The target is a bacterial pyridoxamine 5'-phosphate oxidase family protein.

Target sequence: MDTLKEFQKMMAEQTDLALATVGADGIPNVRVVNYYFNPENNVIYFATFKNNDKVKEIKQNQNVAFTTIPKKENEHIKAKGIAIKSKKSIFDLADCFCEKIPDYRETIEYGGKSLIVYEIHFKTATVVLDLSNIKTLKL

Starting nanobody, numbered sequentially along the chain: QLQLVESGGGLVQAGGSLRLSCTASGSVVVWGWFRQGPGKEREFVAYIYIDGSSSYYADSVKGRFTISRDNAKNTLYLQMNSLKSEDTAVYYCAASKGLGIVFQVWGKGTRVTVSS

A model of the two together, with the target as the first chain:
């Protein structure tokens, strides 16, 4: 089994992940975000509105965890890493996001000035194909 | 198909108040308000999750506007207080049908004019 190939396939096919953050109180929060994954640098990008709680929490503690949400069966990717504010704007990434999520076009057009982009960087991932195929991938 | 209908727009004097409503024809996960002023691009105003757990506001309206919802009526509200001339705009209700903050459905808008 080519774990890297399966990882890249899942990250390309799946569009949503549950992102866990931890604020100053040490209590985790979780929410779903839409994401784009760049297989050239293994970075996850997501956009969020300015001044929301996840932005404040990431500024205080950049440590994050995520699980992708399966499109089929139980396939998913889990990882721990860091979230940092991207130098790229949502407008720079619009084509990438809209290729995967066509309905994002109007949100970017009308709300893009209020959106900021975060990057998730991670060194290892758990790749779950099914109950009998769970592998760790080093990136 | 999910439809959004805004109401409550009108003419109001600066310093006044107005409440906008948006009725949805079906289930939404995240919904909110955008606005487009004369000669300006459409911009974010506020949004709220369906469970009421979080609400978020643009800096320009924070402290003056309150977003809320009535689940029994499937209705979103925007209470606008301390209105300024720069709040003059067409206000659009928007909603996500999915899990993230991807606004897929838009109302036709309701016009608010704030006179000095």
């Amino acid at each position: 089994m080519d774990t890297l190939k399966e990882f890249q396939k899942m990250m390309a096919e799946q569009t949503d992940l549950a992102l866990a953050t931890v604020g100053a109180d040490g209590i985790p929060n979780v929410r779903v975000v839409n994401y784009y994954f760049n297989p050239e640098n293994n970075v996850i990008y997501f956009a969020t509105f300015k001044n929301n709680d996840k932005v404040k929490e990431i500024k205080q503690n950049q440590n994050v965890a995520f699980t992708t949400i399966p499109k089929k069966e139980n396939e998913h990717i889990k990882a721990k890493g860091i979230a940092i504010k991207s130098k790229k704007s949502i407008f720079d990434l619009a084509d990438c996001f809209c290729e995967k999520i066509p309905d994002y076009r109007e949100t970017i057009e009308y709300g893009g000035k209020s959106l900021i982009v975060y990057e998730i960087h991670f060194k290892t991932a758990t790749v779950v194909l099914d109950l009998s195929n769970i592998k760790t991938l080093k990136l | 198909q999910l439809q959004l209908v805004e109401s409550g727009g009108g003419l109001v004097q600066a310093g006044g108040s107005l409440r906008l409503s948006c009725t949805a024809s079906g289930s939404v996960v995240v919904w909110g308000w955008f606005r487009q002023g004369p000669g300006k691009e459409r911009e974010f105003v506020a949004y709220i999750y369906i469970d009421g757990s979080s609400s978020y506001y643009a800096d320009s309206v924070k402290g003056r506007f309150t977003i809320s919802r009535d689940n029994a009526k499937n209705t979103l509200y925007l209470q606008m207080n301390s209105l300024k001339s720069e709040d003059t705009a067409v206000y659009y209700c928007a909603a996500s049908k999915g899990l993230g903050i991807v606004f897929q459905v838009w109302g036709k808008g309701t016009r608010v004019t704030v006179s000095s």

All structures and outcomes here were computed rather than measured.

## Trial 1: G100R/V102T/F103H

In the starting binder, Gly100 grazed target Asn34, and Val102 packed against target Ile101, Asp103 and Tyr104. Binder Phe103 touched target Phe49 and made a backbone hydrogen bond to Thr107. The substitutions sharply reduced predicted affinity. No reliable pose emerged, so no single change could be blamed.

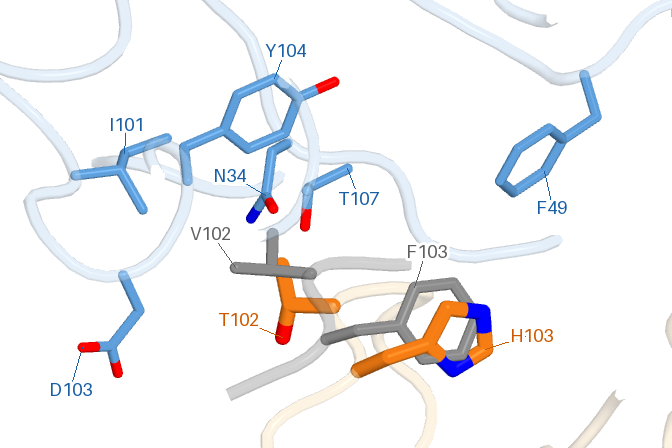
V102T and F103H near target Phe49, Tyr104 and Thr107, with old side chains gray, new ones orange and target residues blue. Throughout, dashed lines are the polar contacts of just the one model drawn; the discussion ignores those that don't recur across predictions.

## Trial 2: L99V/F103Y/Q104R

Binder Leu99 rested on target Val32, Phe103 on target Phe49, and Gln104 hydrogen-bonded to target Asp103. Built from the starting design, the variant was the weaker predicted binder. Arg104 formed a salt bridge with Asp103, but Tyr103 only brushed the target and lost the backbone bond, while binder Trp106 stopped packing on target Glu106. Those losses probably outweighed the gains.

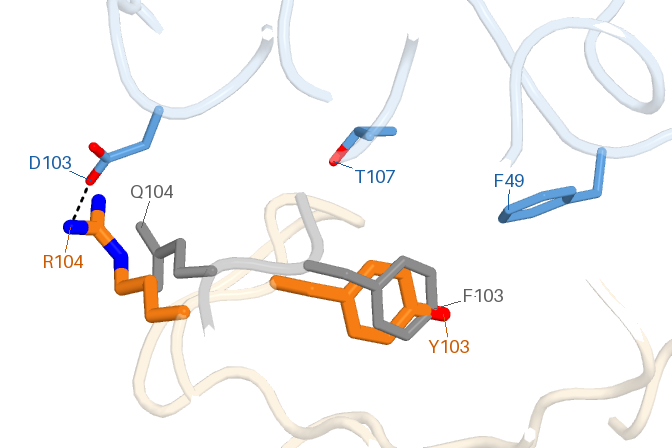
F103Y and Q104R with target Phe49, Asp103 and Thr107.

## Trial 3: G100D/V102Y/F103Y

Binder Gly100, Val102 and Phe103 lay beside target Asn34, Tyr104 and Phe49, respectively. The predicted binding outlook was strongly negative. Again there was no trustworthy pose, perhaps because the loop had little room for three larger residues.

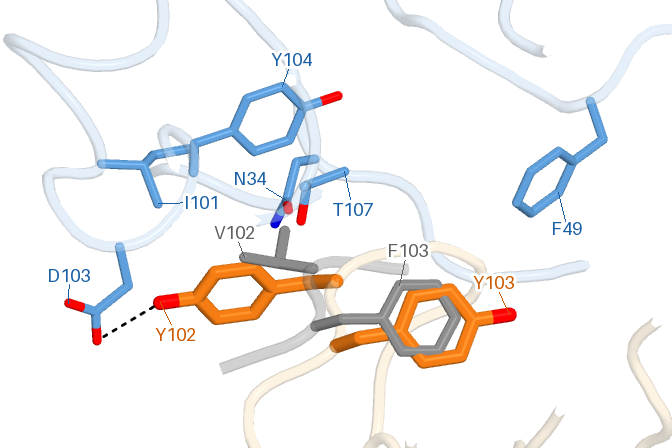
V102Y and F103Y with target Phe49, Tyr104 and Thr107.

## Trial 4: S54E

Binder Ser54 had no stable contact with the target. The variant's modelled binding was stronger than the starting design's, making it the best design so far. Glu54 formed a salt bridge with target Lys54, suggesting that the longer, negative side chain reached a partner serine could not.

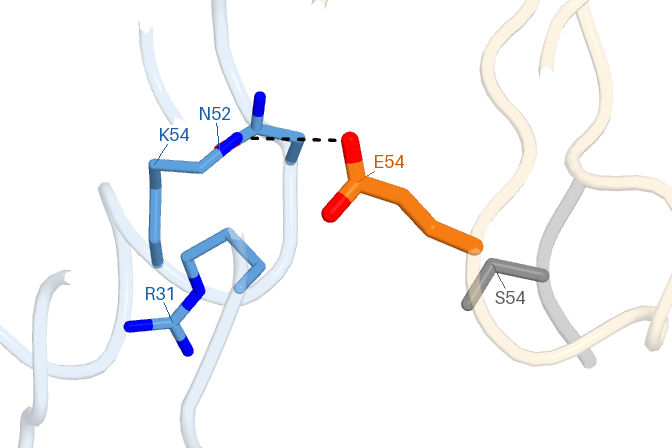
S54E with target Arg31, Asn52 and Lys54.

## Trial 5: V102A

Binder Val102 nestled among target Asn34, Ile101, Asp103 and Tyr104. The substitution reduced predicted affinity and was dropped. Alanine, two methyl groups smaller, kept only the Tyr104 contact. The likely cost was packing lost with nothing gained in return.

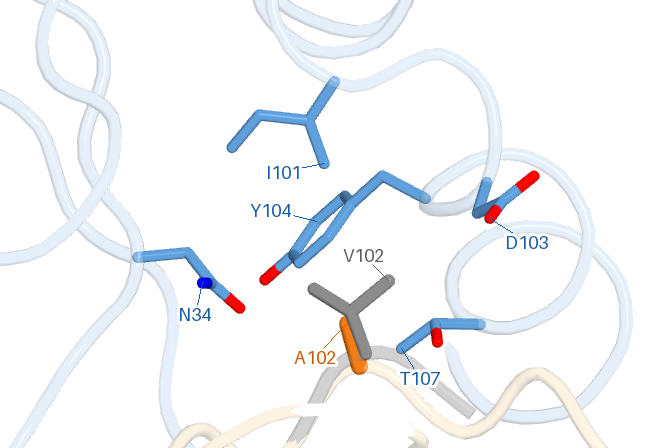
V102A with target Asn34, Ile101, Asp103 and Tyr104.

## Trial 6: V30N/S55T/V102A

Binder Val30 and Ser55 made no lasting target contacts, while Val102 packed into the patch around target Tyr104. Built from the S54E design, this variant was the stronger predicted binder and was carried forward.

Ala102 touched target Asp103 and Tyr104 and made a backbone hydrogen bond to Asn34. Binder Ile101 gained packing on target Tyr104 and Thr107, plus a backbone bond to the latter, though binder Phe103 left target Phe49. The loop apparently resettled, compensating for the smaller alanine. Neither Asn30 nor Thr55 engaged the target, so the contacts did not explain their contribution.

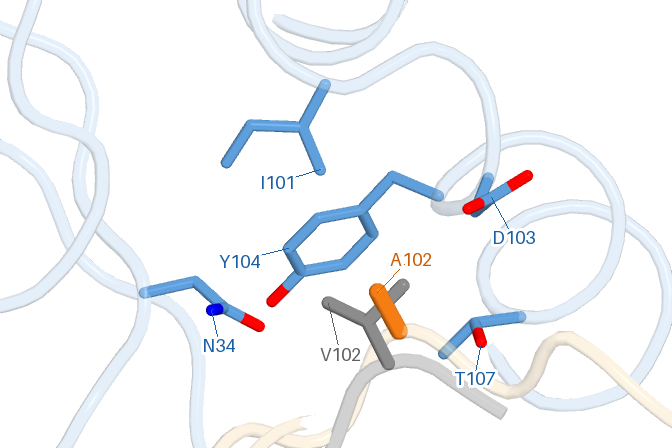
V102A with target Asn34, Tyr104 and Thr107.

## Trial 7: K97R

Binder Lys97 had no steady partner on the target. The substitution was neutral for predicted affinity and was not kept. Arginine preserved the positive charge and likewise found no partner.

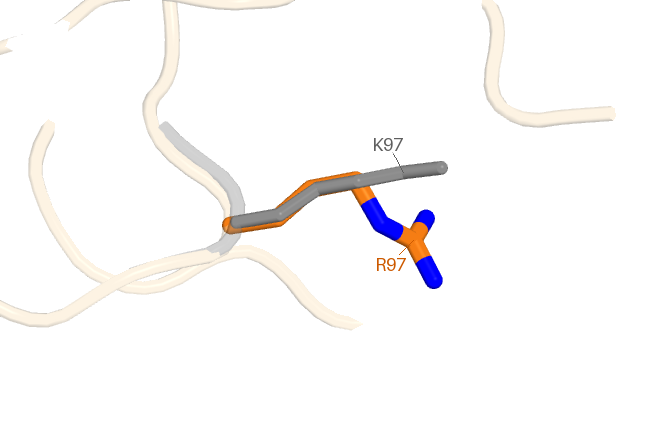
K97R, with no target residue close enough to draw.

## Trial 8: V28T/K97R/Q104G

Binder Val28 and Lys97 lacked stable contacts, whereas Gln104 packed against and hydrogen-bonded to target Asp103. Computed binding was stronger than that of the trial 6 design, and all three substitutions were kept.

Arg97 now formed a salt bridge with Asp103, which Gly104 only skimmed. Thr28 made no steady contact. Since K97R alone had been neutral, removing the glutamine side chain may have given arginine access to the aspartate.

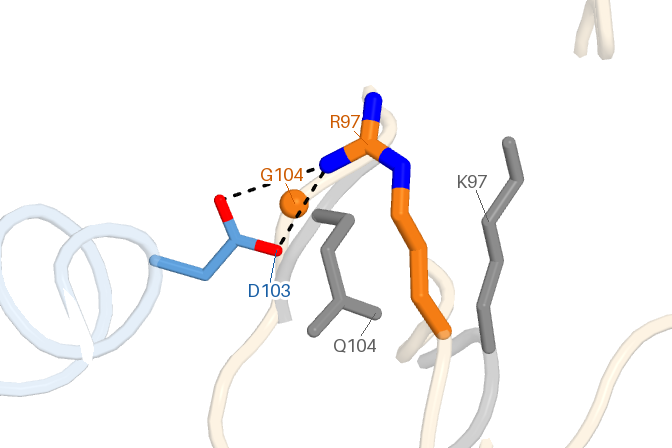
Q104G and K97R with target Asp103.

## Trial 9: E54R/I101K/A102V

Binder Glu54 paired with target Lys54, and Ala102 touched target Asp103 and Tyr104. Binder Ile101 packed against target Phe49, Tyr104, Thr107 and Leu115, with backbone bonds to Asn34 and Thr107. The substitutions greatly reduced predicted affinity.

Val102 kept alanine's contacts, but Arg54 lost the salt bridge, and Lys101 gave up isoleucine's contacts and sat near target Lys54. Lost hydrophobic packing and repulsion between positive charges probably both hurt.

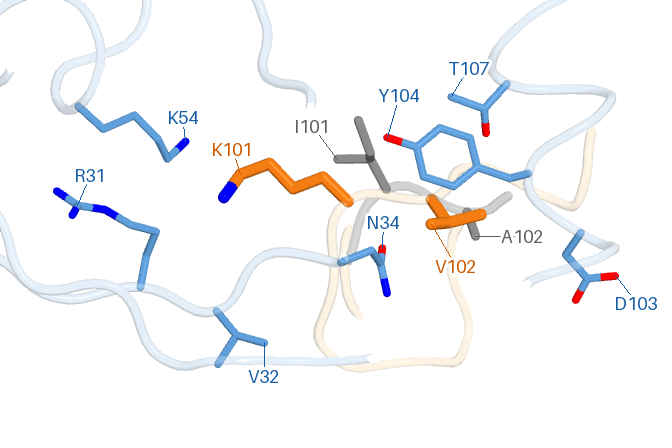
I101K and A102V with target Asn34, Lys54 and Tyr104.

## Trial 10: Y49M/E54Q/L99I

Binder Tyr49 grazed target Val32, Leu99 packed against it, and Glu54 paired with target Lys54. Built from the trial 8 design, the variant was much the weaker predicted binder. Ile99 retained Val32 and added a backbone bond to target Asn34, but neither Met49 nor the uncharged Gln54 held a contact. Losing the salt bridge plausibly contributed, though its share was not isolated.

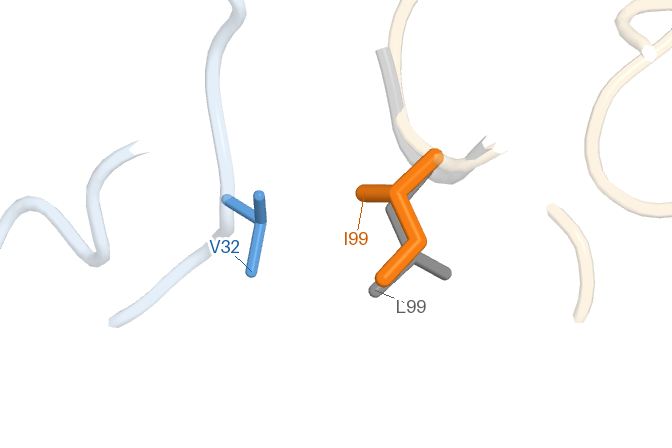
L99I with target Val32.

## Trial 11: G100P/I101L/A102R

Binder Gly100 skimmed target Asn34, while binder Ile101 and Ala102 both leaned on the helix carrying target Tyr104. The modelled binding outlook was strongly negative.

Arg102 gained bonds to target Thr15 and Asp16, but Leu101 lost packing on target Thr107 and Leu115 and the backbone bond to Asn34. The salt bridges from binder Glu54 and Arg97 also vanished. A rigid proline and a bulky arginine may have shifted the binder's seating.

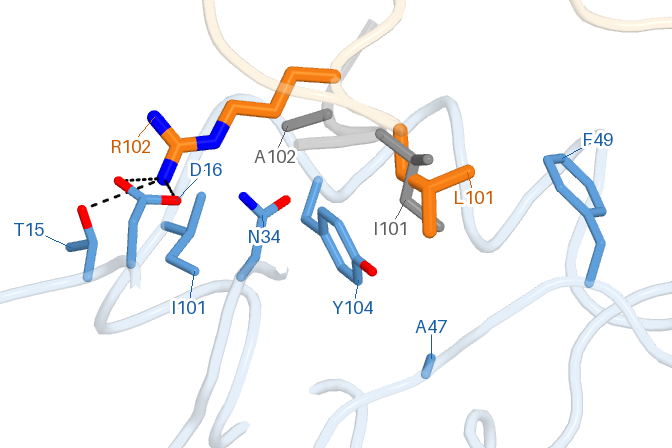
I101L and A102R with target Thr15, Asp16, Phe49 and Tyr104.

## Trial 12: V29F

Binder Val29 made no persistent target contact. Predicted binding was on par with that of the best design so far, which stayed in place. Phe29 made none either, so the added ring presumably had nothing on the target to pack against.

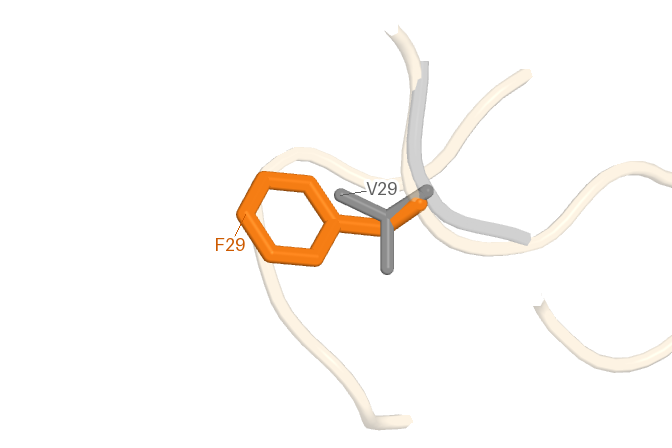
V29F, with no target residue near enough to show.

## Trial 13: R97G/G100D/F103L

Binder Arg97 paired with target Asp103, Gly100 brushed target Asn34, and Phe103 packed against and bonded to target Thr107. The substitutions sharply reduced expected affinity.

Gly97 lost the salt bridge, and Leu103 kept only the backbone bond. Asp100 hydrogen-bonded to the Asn34 backbone, while binder Ile101 lost its own bond to that residue. The missing charge pair and a disturbed loop were plausible causes.

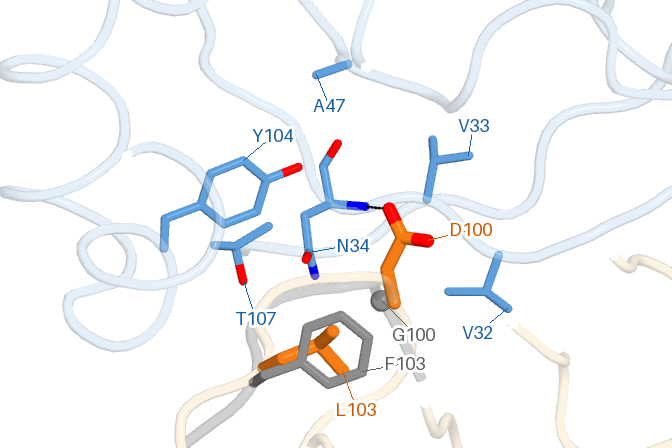
F103L and G100D with target Val33, Asn34 and Thr107.

## Trial 14: Y47L/Y56L/F103L

Binder Tyr47 and Tyr56 packed against target Phe49, with Tyr56 also touching target Lys50. Binder Phe103 rested on target Thr107. Built from the trial 8 design, the variant was predicted to be neither stronger nor weaker, and was not kept.

Leu47 and Leu56 still covered Phe49, suggesting that hydrophobic bulk could stand in for the rings. Losses included the salt bridge to target Lys54 and packing on Thr107, perhaps offset by new polar contacts with target Asn51, Asp53 and Lys113.

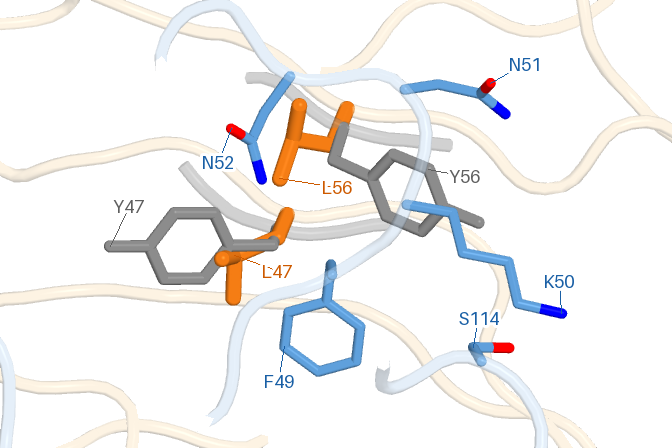
Y56L and Y47L with target Phe49, Lys50 and Asn52.

## Trial 15: Y47W/Y49F/L99A

Binder Tyr47 lay against target Phe49, while binder Leu99 and, faintly, Tyr49 touched target Val32. Modelled binding was weaker than that of the best design so far. Trp47 and Ala99 kept their partners, and binder Phe49 had no steady contact. Alanine may have covered Val32 less fully, but the contacts gave no clear explanation.

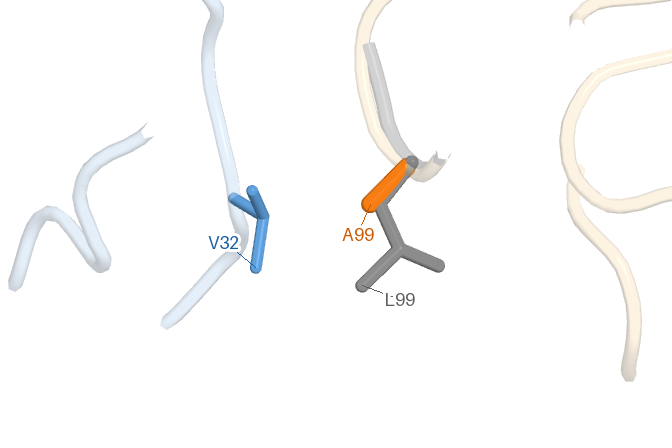
L99A with target Val32.

## The final design and what the target wants

The overall best came from trial 8. It carried V28T/V30N/S54E/S55T/K97R/V102A/Q104G and was predicted to bind far better than the start, with a confidently modelled interface.

Final sequence: QLQLVESGGGLVQAGGSLRLSCTASGSTVNWGWFRQGPGKEREFVAYIYIDGSETYYADSVKGRFTISRDNAKNTLYLQMNSLKSEDTAVYYCAASRGLGIAFGVWGKGTRVTVSS

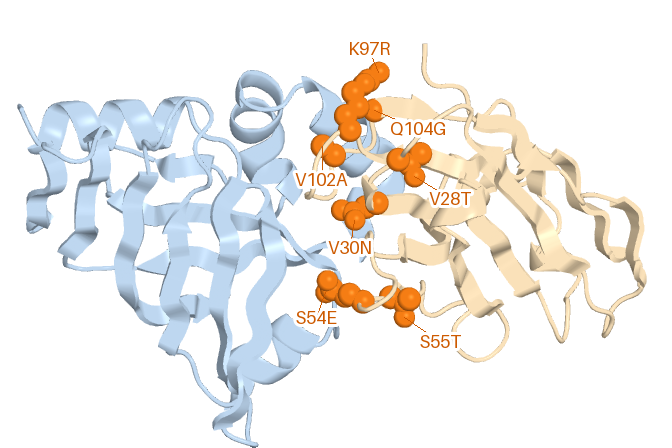
The final complex, with the target pale blue, the binder pale orange and side chains that differ from the start as orange spheres.

The predictions favored a hydrophobic center, with binder Ile101 against target Phe49, Tyr104, Thr107 and Leu115, and backbone bonds to Asn34 and Thr107. Small binder residues, Gly100 and Ala102, flanked it, although alanine was favored only alongside V30N/S55T. Binder Leu99 covered target Val32, and Phe103 met target Thr107. Binder Phe44, Tyr47 and Tyr56 surrounded target Phe49, with leucine tolerated at 47, 56 and 103 together. Binder Phe34, Arg42 and Trp106, never varied, packed against target Tyr110.

Around that center, the predictions favored complementary charges: binder Glu54 for target Lys54, and binder Arg97, accompanied by V28T/Q104G, for target Asp103. They disfavored combinations that replaced binder Gly100, put a charge at 101 or a large side chain at 102, or gave up either salt bridge without enough in return.